# Nanobody mutations against antibiotic biosynthesis monooxygenase from Kouleothrix sp.

Target: MIALTVSIEVLPEHIDAFIAATLANAHGARSEPGNLRFDVLRAEDNPQHFTLYEVYASAEALAAHRETPHYQRWLADVTPWMARPRTRVISQLLFFGDAAIH

Starting nanobody, numbered sequentially along the chain: QVQLVESGGGLVQAGGSLRLSCAASGSIISRNFTGWYRQAPGKQRELVAAIIPNGSTIYADSVKGRFTISRDNAKNTVYLQMNSLKPGDTAVYYCNLMEDGRYTDNNYWGQGTQVTVSS

A model of the two together, with the target as the first chain:
């Protein structure tokens, strides 16, 4: 399992549109067989800053996500709304806190 | 170094046609997201059309059926065929290339080409 952490700065006038597009991508991602988690986070002390926390079964599953229509549409829509290029960290998942019964 | 050079803009009467070209160097169009965006005075830059590596296309609802994006991989060039132009299509049109990498992305823009549609 691998985790992806994405940091995004959104231009203030596009925040509502960014949220709507990003939630649509999140729902698409959650229907992918290789996606285990897709969280969309907005910083309390900087409402222009968003974090996406994603978990995939494998590197191949992450690569498959990036080829989906919902990801590609998201990328096309949100690119001009970012104040700067997004940053990404790919991590080995050392502990998965959602392994318990809920 | 990635460079994008747009051409083909100009003044045209409503109902007319224009073809925009974007020649890329320093990056391969067929392996990356490429597309066209536009910005009218007092408005935000918006998607017009995009083509992704597998050849699938994306269009804004306002241009569907009128505009066609295509590419020529041998020339490393992306095109926008604009038909049935309306005054509302008046804007600066920007070519975009995004290298959507595993760890980082690089996002490149052309200088823009003016399209003016007179009524």
């Amino acid at each position: 399992m691998i985790a992806l952490t994405v940091s995004i700065e959104v231009l203030p006038e596009h925040i509502d549109a960014f949220i709507a597009a990003t939630l649509a991508n999140a729902h698409g991602a959650r229907s992918e067989p290789g996606n285990l988690r897709f969280d969309v986070l907005r910083a309390e002390d900087n409402p222009q800053h968003f974090t996406l926390y994603e978990v995939y079964a494998s590197a191949e599953a992450l690569a498959a996500h990036r080829e989906t229509p919902h990801y590609q549409r998201w990328l096309a829509d949100v690119t001009p709304w970012m104040a700067r290029p997004r940053t990404r960290v790919i991590s080995q998942l050392l502990f998965f806190g959602d392994a318990a019964i809920h | 170094q990635v460079q994008l050079v747009e051409s083909g803009g100009g003044l045209v009467q409503a109902g007319g046609s224009l073809r925009l070209s974007c020649a890329a160097s320093g990056s391969i169009i067929s392996r990356n997201f490429t597309g066209w965006y536009r910005q009218a005075p007092g408005k935000q830059r918006e998607l017009v059309a995009a083509i992704i590596p597998n050849g699938s296309t994306i269009y804004a609802d306002s241009v569907k059926g009128r505009f066609t994006i295509s590419r020529d991989n041998a020339k490393n060039t992306v095109y926008l065929q604009m038909n049935s132009l309306k005054p509302g299509d008046t804007a600066v049109y920007y070519c975009n290339l995004m290298e959507d990498g595993r760890y980082t992305d690089n996002n490149y823009w052309g200088q823009g080409t003016q399209v003016t549609v007179s009524s």

Nothing was measured in a lab: every structure and effect described here is a computational prediction.

## S to N at position 56

The binder's S56, in CDR2, makes no steady contact with the target. What is changing it to N likely to do to binding?

Prediction: Likely enhance it. N56 makes no steady contact either, though the binder's W109 now rests against target P80. The contacts do not clearly explain the gain. This variant becomes the parent, the design on which further mutations are made.

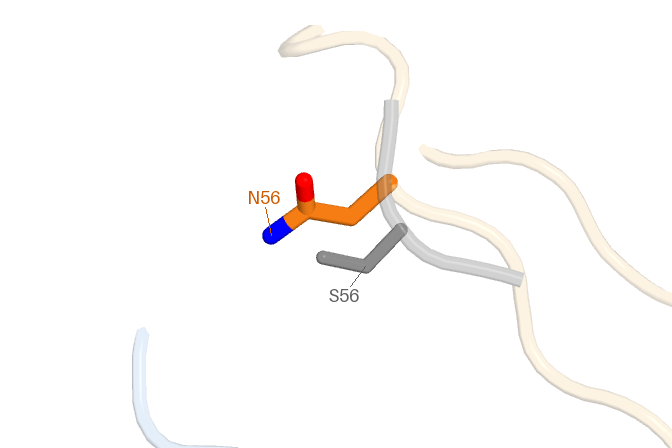
S to N at position 56, with no target residue near enough to draw; close-ups show old side chains gray, new ones orange and target residues blue. In every panel, a dashed line is a polar contact in that particular model; the text follows the consensus of the predictions, so the two can differ.

## I to E at position 58

In CDR2, I58 lies against Q72 and R73 on a target helix. Does changing it to E hurt binding?

Prediction: Yes, badly. The binder no longer has a reliable modelled position on the target. Although target R73 offers an opposite charge, burying a carboxylate here may cost more than the pairing repays. The parent keeps I58.

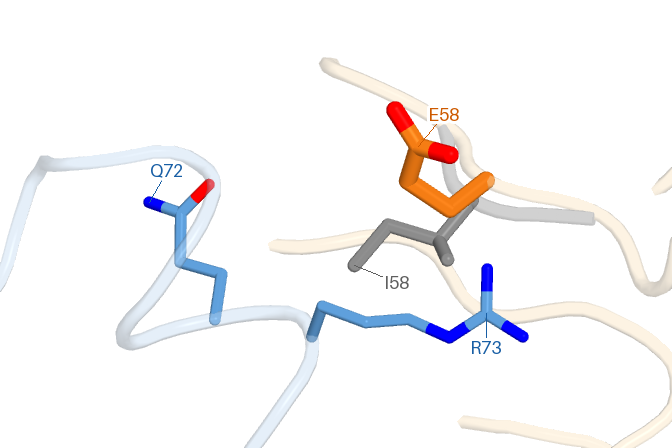
I to E at position 58, overlaid on the parent's pose beside target Q72 and R73.

## F to N at position 33

F33, in CDR1, sits against the target's A76. With N here, does the binder become less sticky?

Prediction: Yes, far less sticky, and no convincing bound arrangement emerges. A short polar amide is probably a poor cover for this nonpolar patch of helix. The mutation is dropped.

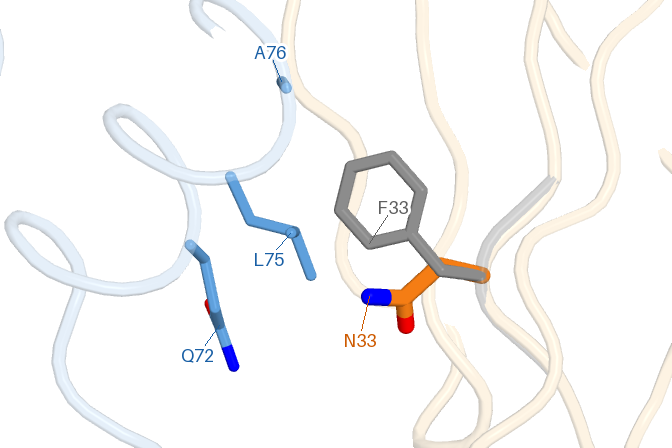
F to N at position 33, overlaid on the parent's pose near target Q72, L75 and A76.

## I to F at position 52

I52, in CDR2, leans on target Q72. What is changing it to F likely to do to binding?

Prediction: Likely enhance it. F52 still meets Q72, and the larger ring may fill the space better. Elsewhere, binder F33 reaches target L75, N56 hydrogen-bonds to target Q72, and D105 pairs backbones with target R86. The binder's Y37 and D100 give up some contacts. F52 is carried forward.

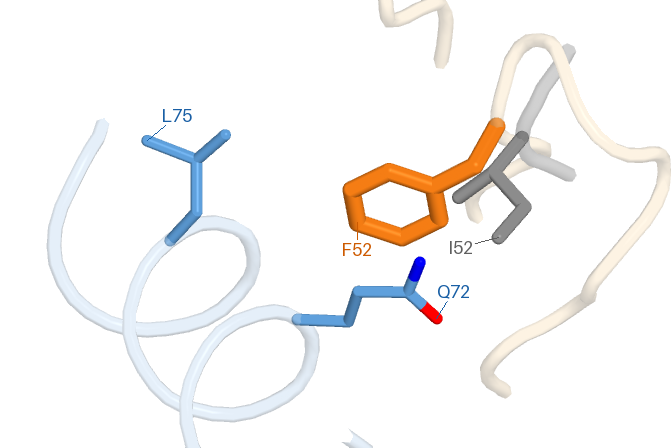
I to F at position 52, with target Q72 and L75.

## N to Y at position 107

N107, in CDR3, only grazes target T79 and P85. Does Y here hurt binding?

Prediction: No, binding is essentially unchanged. Y107 settles against both residues, but binder M98 loses its contact with T79, so the changes may cancel. The parent stays.

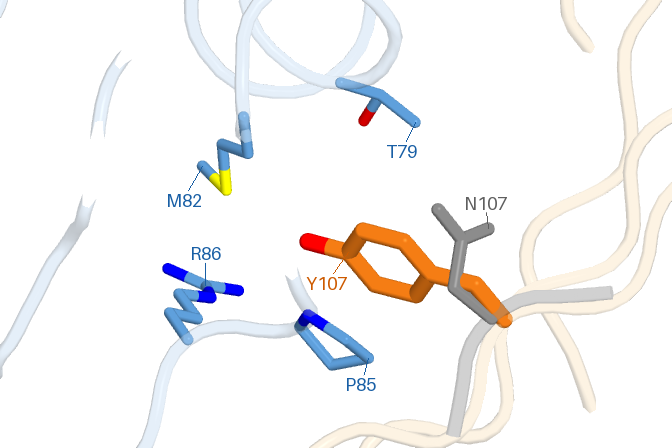
N to Y at position 107, with target T79, M82, P85 and R86.

## G to E at position 101

G101, in CDR3, hydrogen-bonds to target R88 through its backbone. With E here, does the binder become less sticky?

Prediction: No, about equally sticky. The backbone bond survives, and the new acid forms no salt bridge. Binder D100 regains a backbone bond to target R66, while D105 loses its backbone pairing with target R86. G101 is retained.

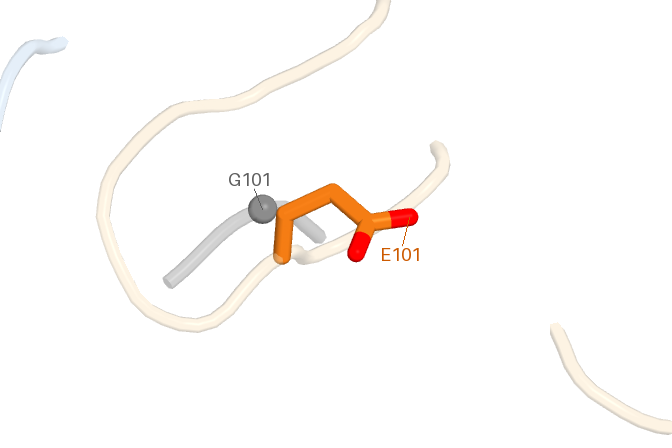
G to E at position 101, with no target residue within drawing range.

## N to Q at position 56

In the parent, N56 hydrogen-bonds to target Q72. What is changing it to Q likely to do to binding?

Prediction: Likely diminish it. Q56 loses the bond and only brushes Q72. The extra methylene probably puts the same amide group out of position. N56 stays.

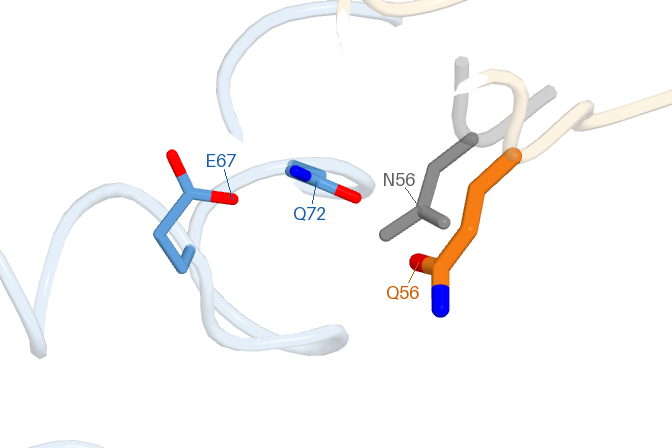
N to Q at position 56, with target E67 and Q72.

## Y to I at position 59 and N to L at position 107

Y59, in CDR2, just brushes target R73, and N107 grazes target T79 and P85. Does changing them to I and L, respectively, hurt binding?

Prediction: No, binding is much the same. I59 has no lasting contact, L107 rests on T79, and binder D100 loses its salt bridge to target R88. Both mutations may matter little, or their effects may offset. Neither is kept.

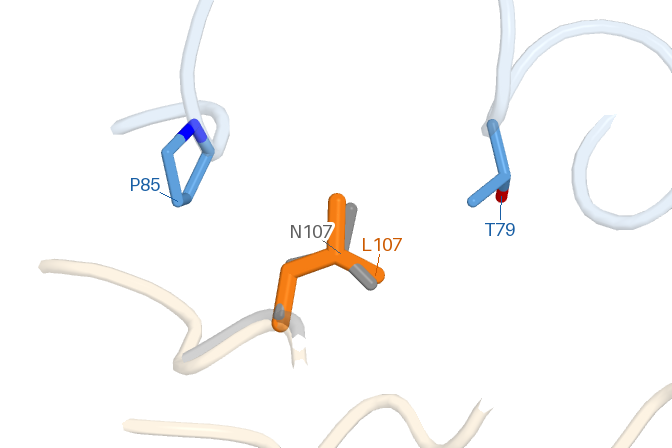
N to L at position 107, with target T79 and P85.

## F to W at position 33 and Y to R at position 103

F33 covers target L75 and A76, while Y103, in CDR3, pairs its backbone with that of target R88. With W33 and R103, does the binder become less sticky?

Prediction: Yes, less sticky. Both positions keep those contacts, but binder R102 comes away from target I90. W may be too bulky, or R may be repelled by the target's arginines; this variant cannot separate the two. Both are dropped.

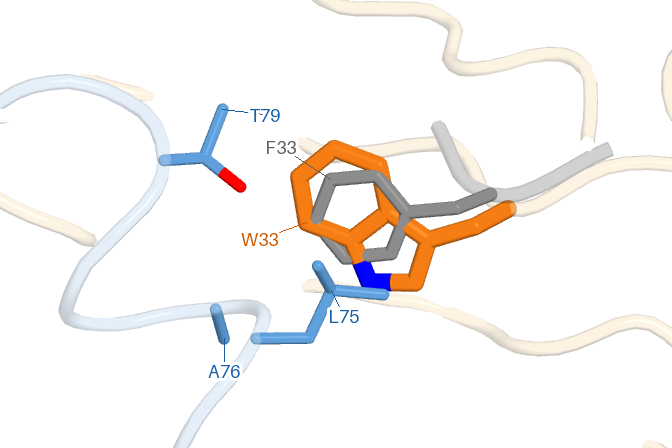
F to W at position 33, with target L75, A76 and T79.

## D to L at position 100 and Y to E at position 103

D100, in CDR3, forms salt bridges with target R66 and R88, and Y103 pairs backbones with R88. What are L100 and E103 together likely to do to binding?

Prediction: Likely enhance it, despite the loss of those salt bridges. L100 lies against R66, and E103 keeps the backbone pairing. Leucine may suit the hydrocarbon stem of R66, while E103 preserves the loop's net charge beside a positive surface. Neither mutation can be credited alone, and both enter the parent.

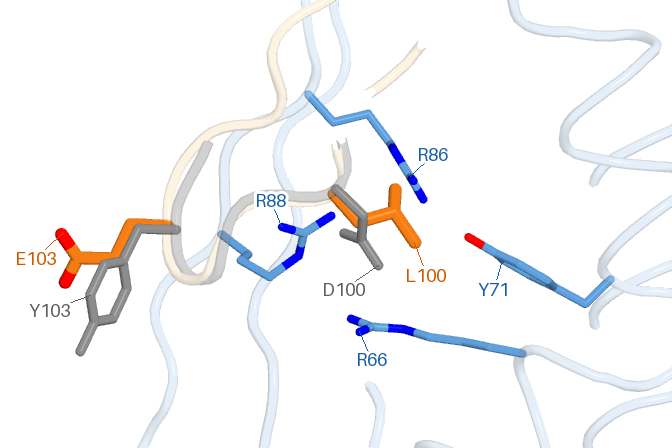
D to L at position 100 and Y to E at position 103, with target R66, Y71, R86 and R88.

## F to M at position 33

F33 still rests on target L75 and A76. Does M here hurt binding?

Prediction: No, it helps. M33 touches the same residues, so the gain may come from a flexible nonpolar chain fitting more closely than a rigid ring. That would also agree with the poor result for polar N33. M33 is carried forward.

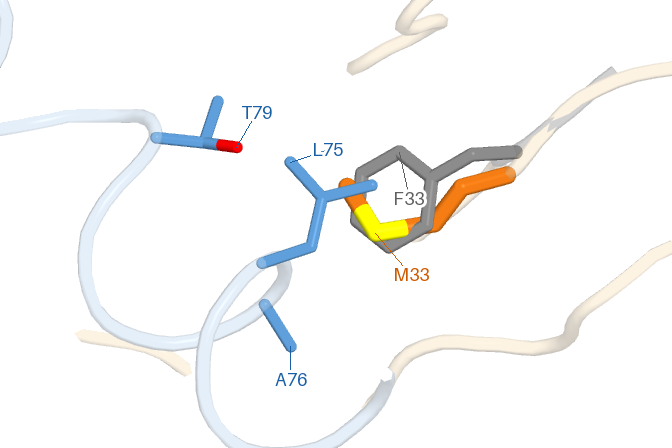
F to M at position 33, with target L75, A76 and T79.

## F to G at position 52 and L to H at position 100

F52 now lies against target Q72 and L75, and L100 against target R66. With G52 and H100, does the binder become less sticky?

Prediction: Yes, less sticky. G52 hardly reaches Q72, and binder I58 and W109 lose contact with target A76 and T79, respectively. H100 keeps touching R66 and adds hydrogen bonds to target Y71 and R86, while binder N54 bonds to target E67 and Q72. The gap left by the ring plausibly outweighs these additions, though H100 is not tested alone. The parent stays.

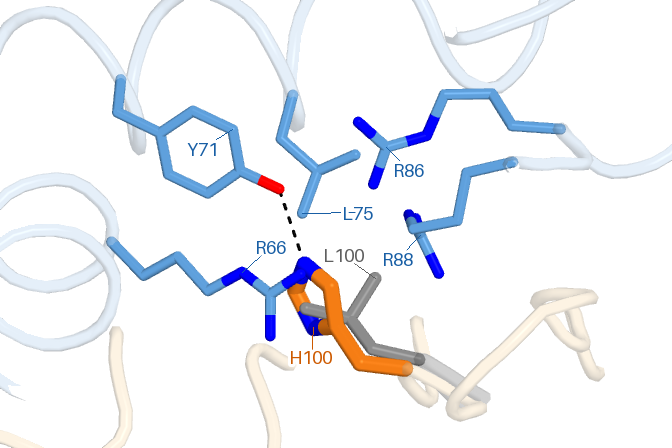
L to H at position 100, with target R66, Y71, L75, R86 and R88.

## T to I at position 104

T104, in CDR3, sits against T87 on a target strand. What is changing it to I likely to do to binding?

Prediction: Likely nothing. I104 makes the same contact, suggesting that the threonine hydroxyl is dispensable and extra bulk adds little. The parent keeps T104.

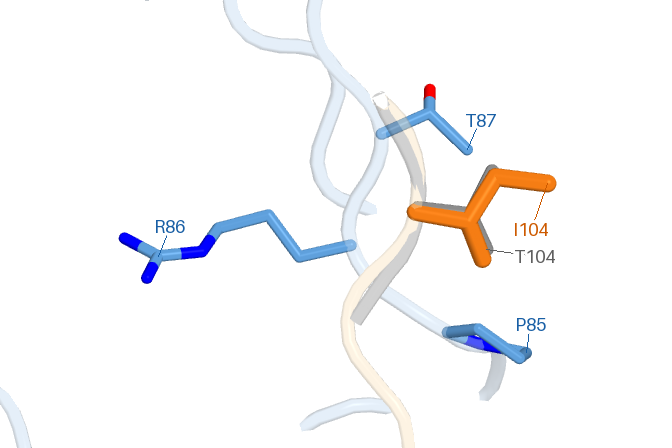
T to I at position 104, with target P85, R86 and T87.

## I to H at position 58

I58 now touches target Q72, R73 and A76. Does H here hurt binding?

Prediction: No, binding is essentially unchanged. H58 trades A76 for target P69, stays against Q72 and R73, and hydrogen-bonds to Q72. Given the result with E58, this site seems to accept a largely neutral polar ring much more readily than an acid. I58 is retained.

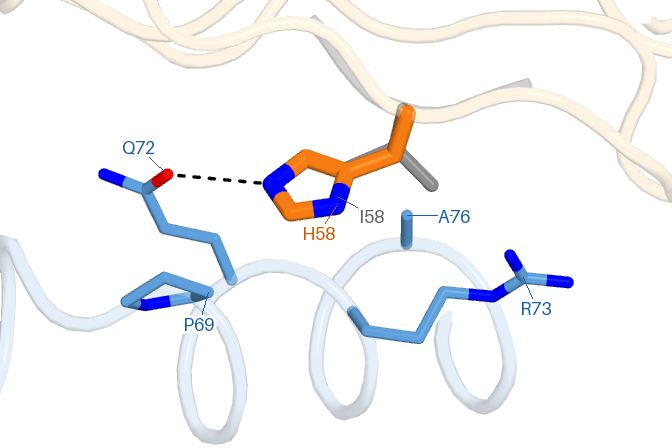
I to H at position 58, with target P69, Q72, R73 and A76.

## T to V at position 104

The parent's T104 rests on target T87. With V here, does the binder become less sticky?

Prediction: No, about equally sticky. V104 keeps the contact, and binder N107 gains a hydrogen bond to the backbone of target T79. T, I and V all branch at the beta carbon, which may make them interchangeable against this strand. The parent is unchanged.

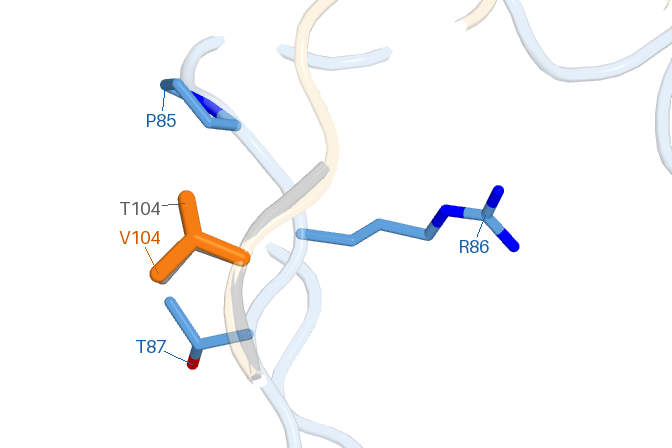
T to V at position 104, with target P85, R86 and T87.

## F to V at position 52

F52 spans target Q72 and L75. What is changing it to V likely to do to binding?

Prediction: Likely diminish it. V52 reaches Q72 but not L75. New contacts from binder M33 to target Q72 and from binder N54 to target E67 do not compensate. Together with the I52 and G52 results, this suggests that the position needs a large side chain. F52 stays.

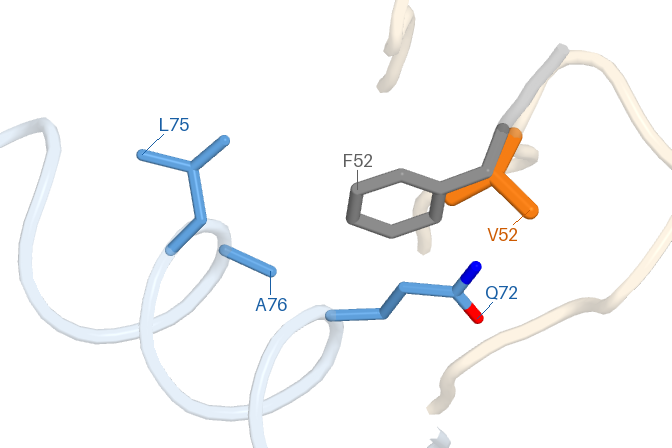
F to V at position 52, with target Q72, L75 and A76.

## Y to N at position 59

Y59 now hydrogen-bonds to target R73 through its backbone. Does N here hurt binding?

Prediction: No, binding is about the same. N59 only skims R73, and binder F52 and I58 lose contact with target L75 and A76, respectively. Binder K64 also moves away from the like-charged R73, which might offset the losses. The mutation is not kept.

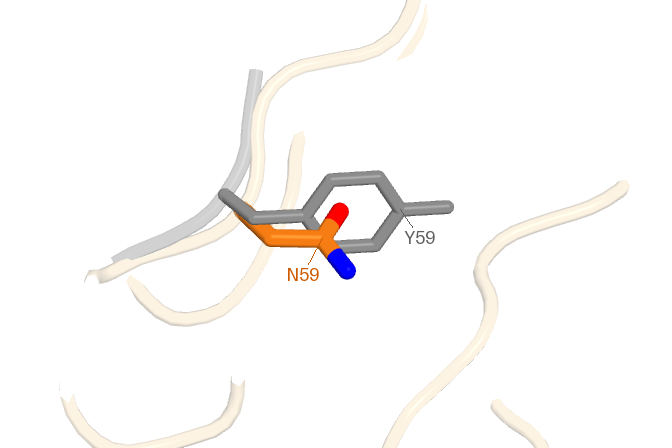
Y to N at position 59, with no target residue close enough to show.

## Y to F at position 59 and G to V at position 101

Y59 and G101 use their backbones to bond to target R73 and R88, respectively. With F59 and V101, does the binder become less sticky?

Prediction: Yes, less sticky. Both bonds persist, but binder M98, L100 and W109 lose contact with target L75, R66 and T79, respectively. Since position 59 tolerates other changes, a branched V101 straining CDR3 is the likelier cause, though it is not isolated. Both mutations are dropped.

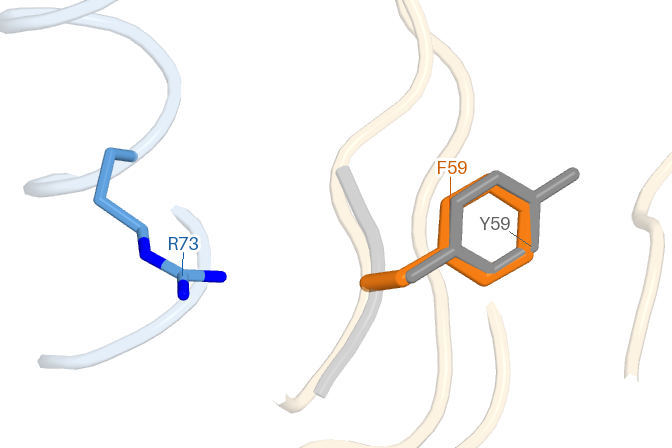
Y to F at position 59, with target R73.

## G to D at position 101

G101 holds target R88 by a backbone hydrogen bond. What is changing it to D likely to do to binding?

Prediction: Likely diminish it. D101 has only faint contact with R88, and binder L100 and R102 come away from target R66 and I90. E is tolerated here in an earlier parent that has D100, so charge alone is an unlikely explanation. The shorter acid may disturb the shape of this loop. G101 stays.

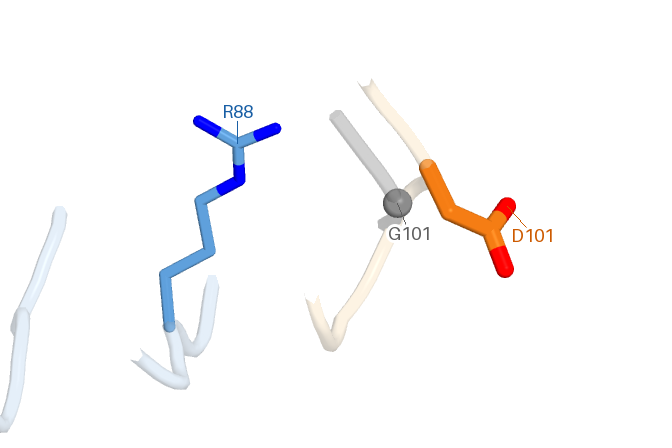
G to D at position 101, with target R88.

## The final design

The best design is the variant that introduces M33. It also carries F52, N56, L100 and E103. Its interface is modelled with confidence, and it is predicted to bind far better than the starting nanobody.

Final sequence: QVQLVESGGGLVQAGGSLRLSCAASGSIISRNMTGWYRQAPGKQRELVAAIFPNGNTIYADSVKGRFTISRDNAKNTVYLQMNSLKPGDTAVYYCNLMELGRETDNNYWGQGTQVTVSS

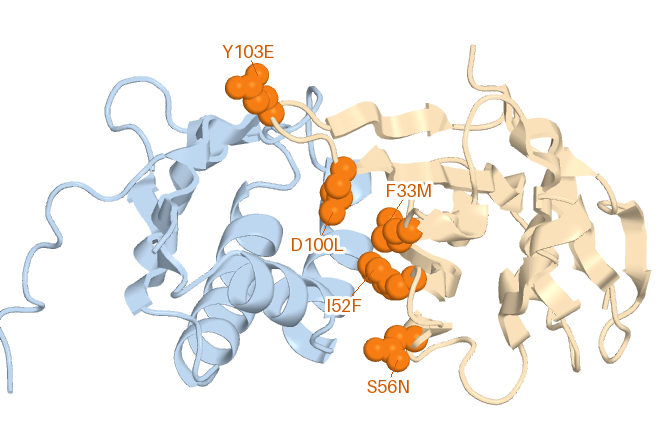
The final complex, with the target pale blue, the binder pale orange and side chains that differ from the start as orange spheres.

## What this target wants from a binder

Against the target's helical face around Q72, L75 and A76, the predictions favor well-fitted nonpolar side chains: flexible M at binder position 33, a large F at 52, and I at 58, where H does about as well. At 56, they favor N, whose amide bonds to target Q72. Binder Y37, Q44, L47, M98 and W109 also support the modelled interface, but no variant tests them.

Along target R86 to I90, the predictions favor preserving the backbone hydrogen bonds from binder positions 101, 103 and 105. G is the safest choice at 101, and D105, also untested, supplies salt bridges to target R86 and R88. L100 and E103 are favored as a pair. Binder positions 59, 104 and 107 tolerate substitutions without a predicted gain.

The predictions argue most strongly against N at 33 and E at 58. They also disfavor shrinking 52, lengthening 56 to Q, placing D at 101, and the pairs W33 with R103 and F59 with V101. Overall, they appear to reward a close fit more than added hydrogen bonds or charges.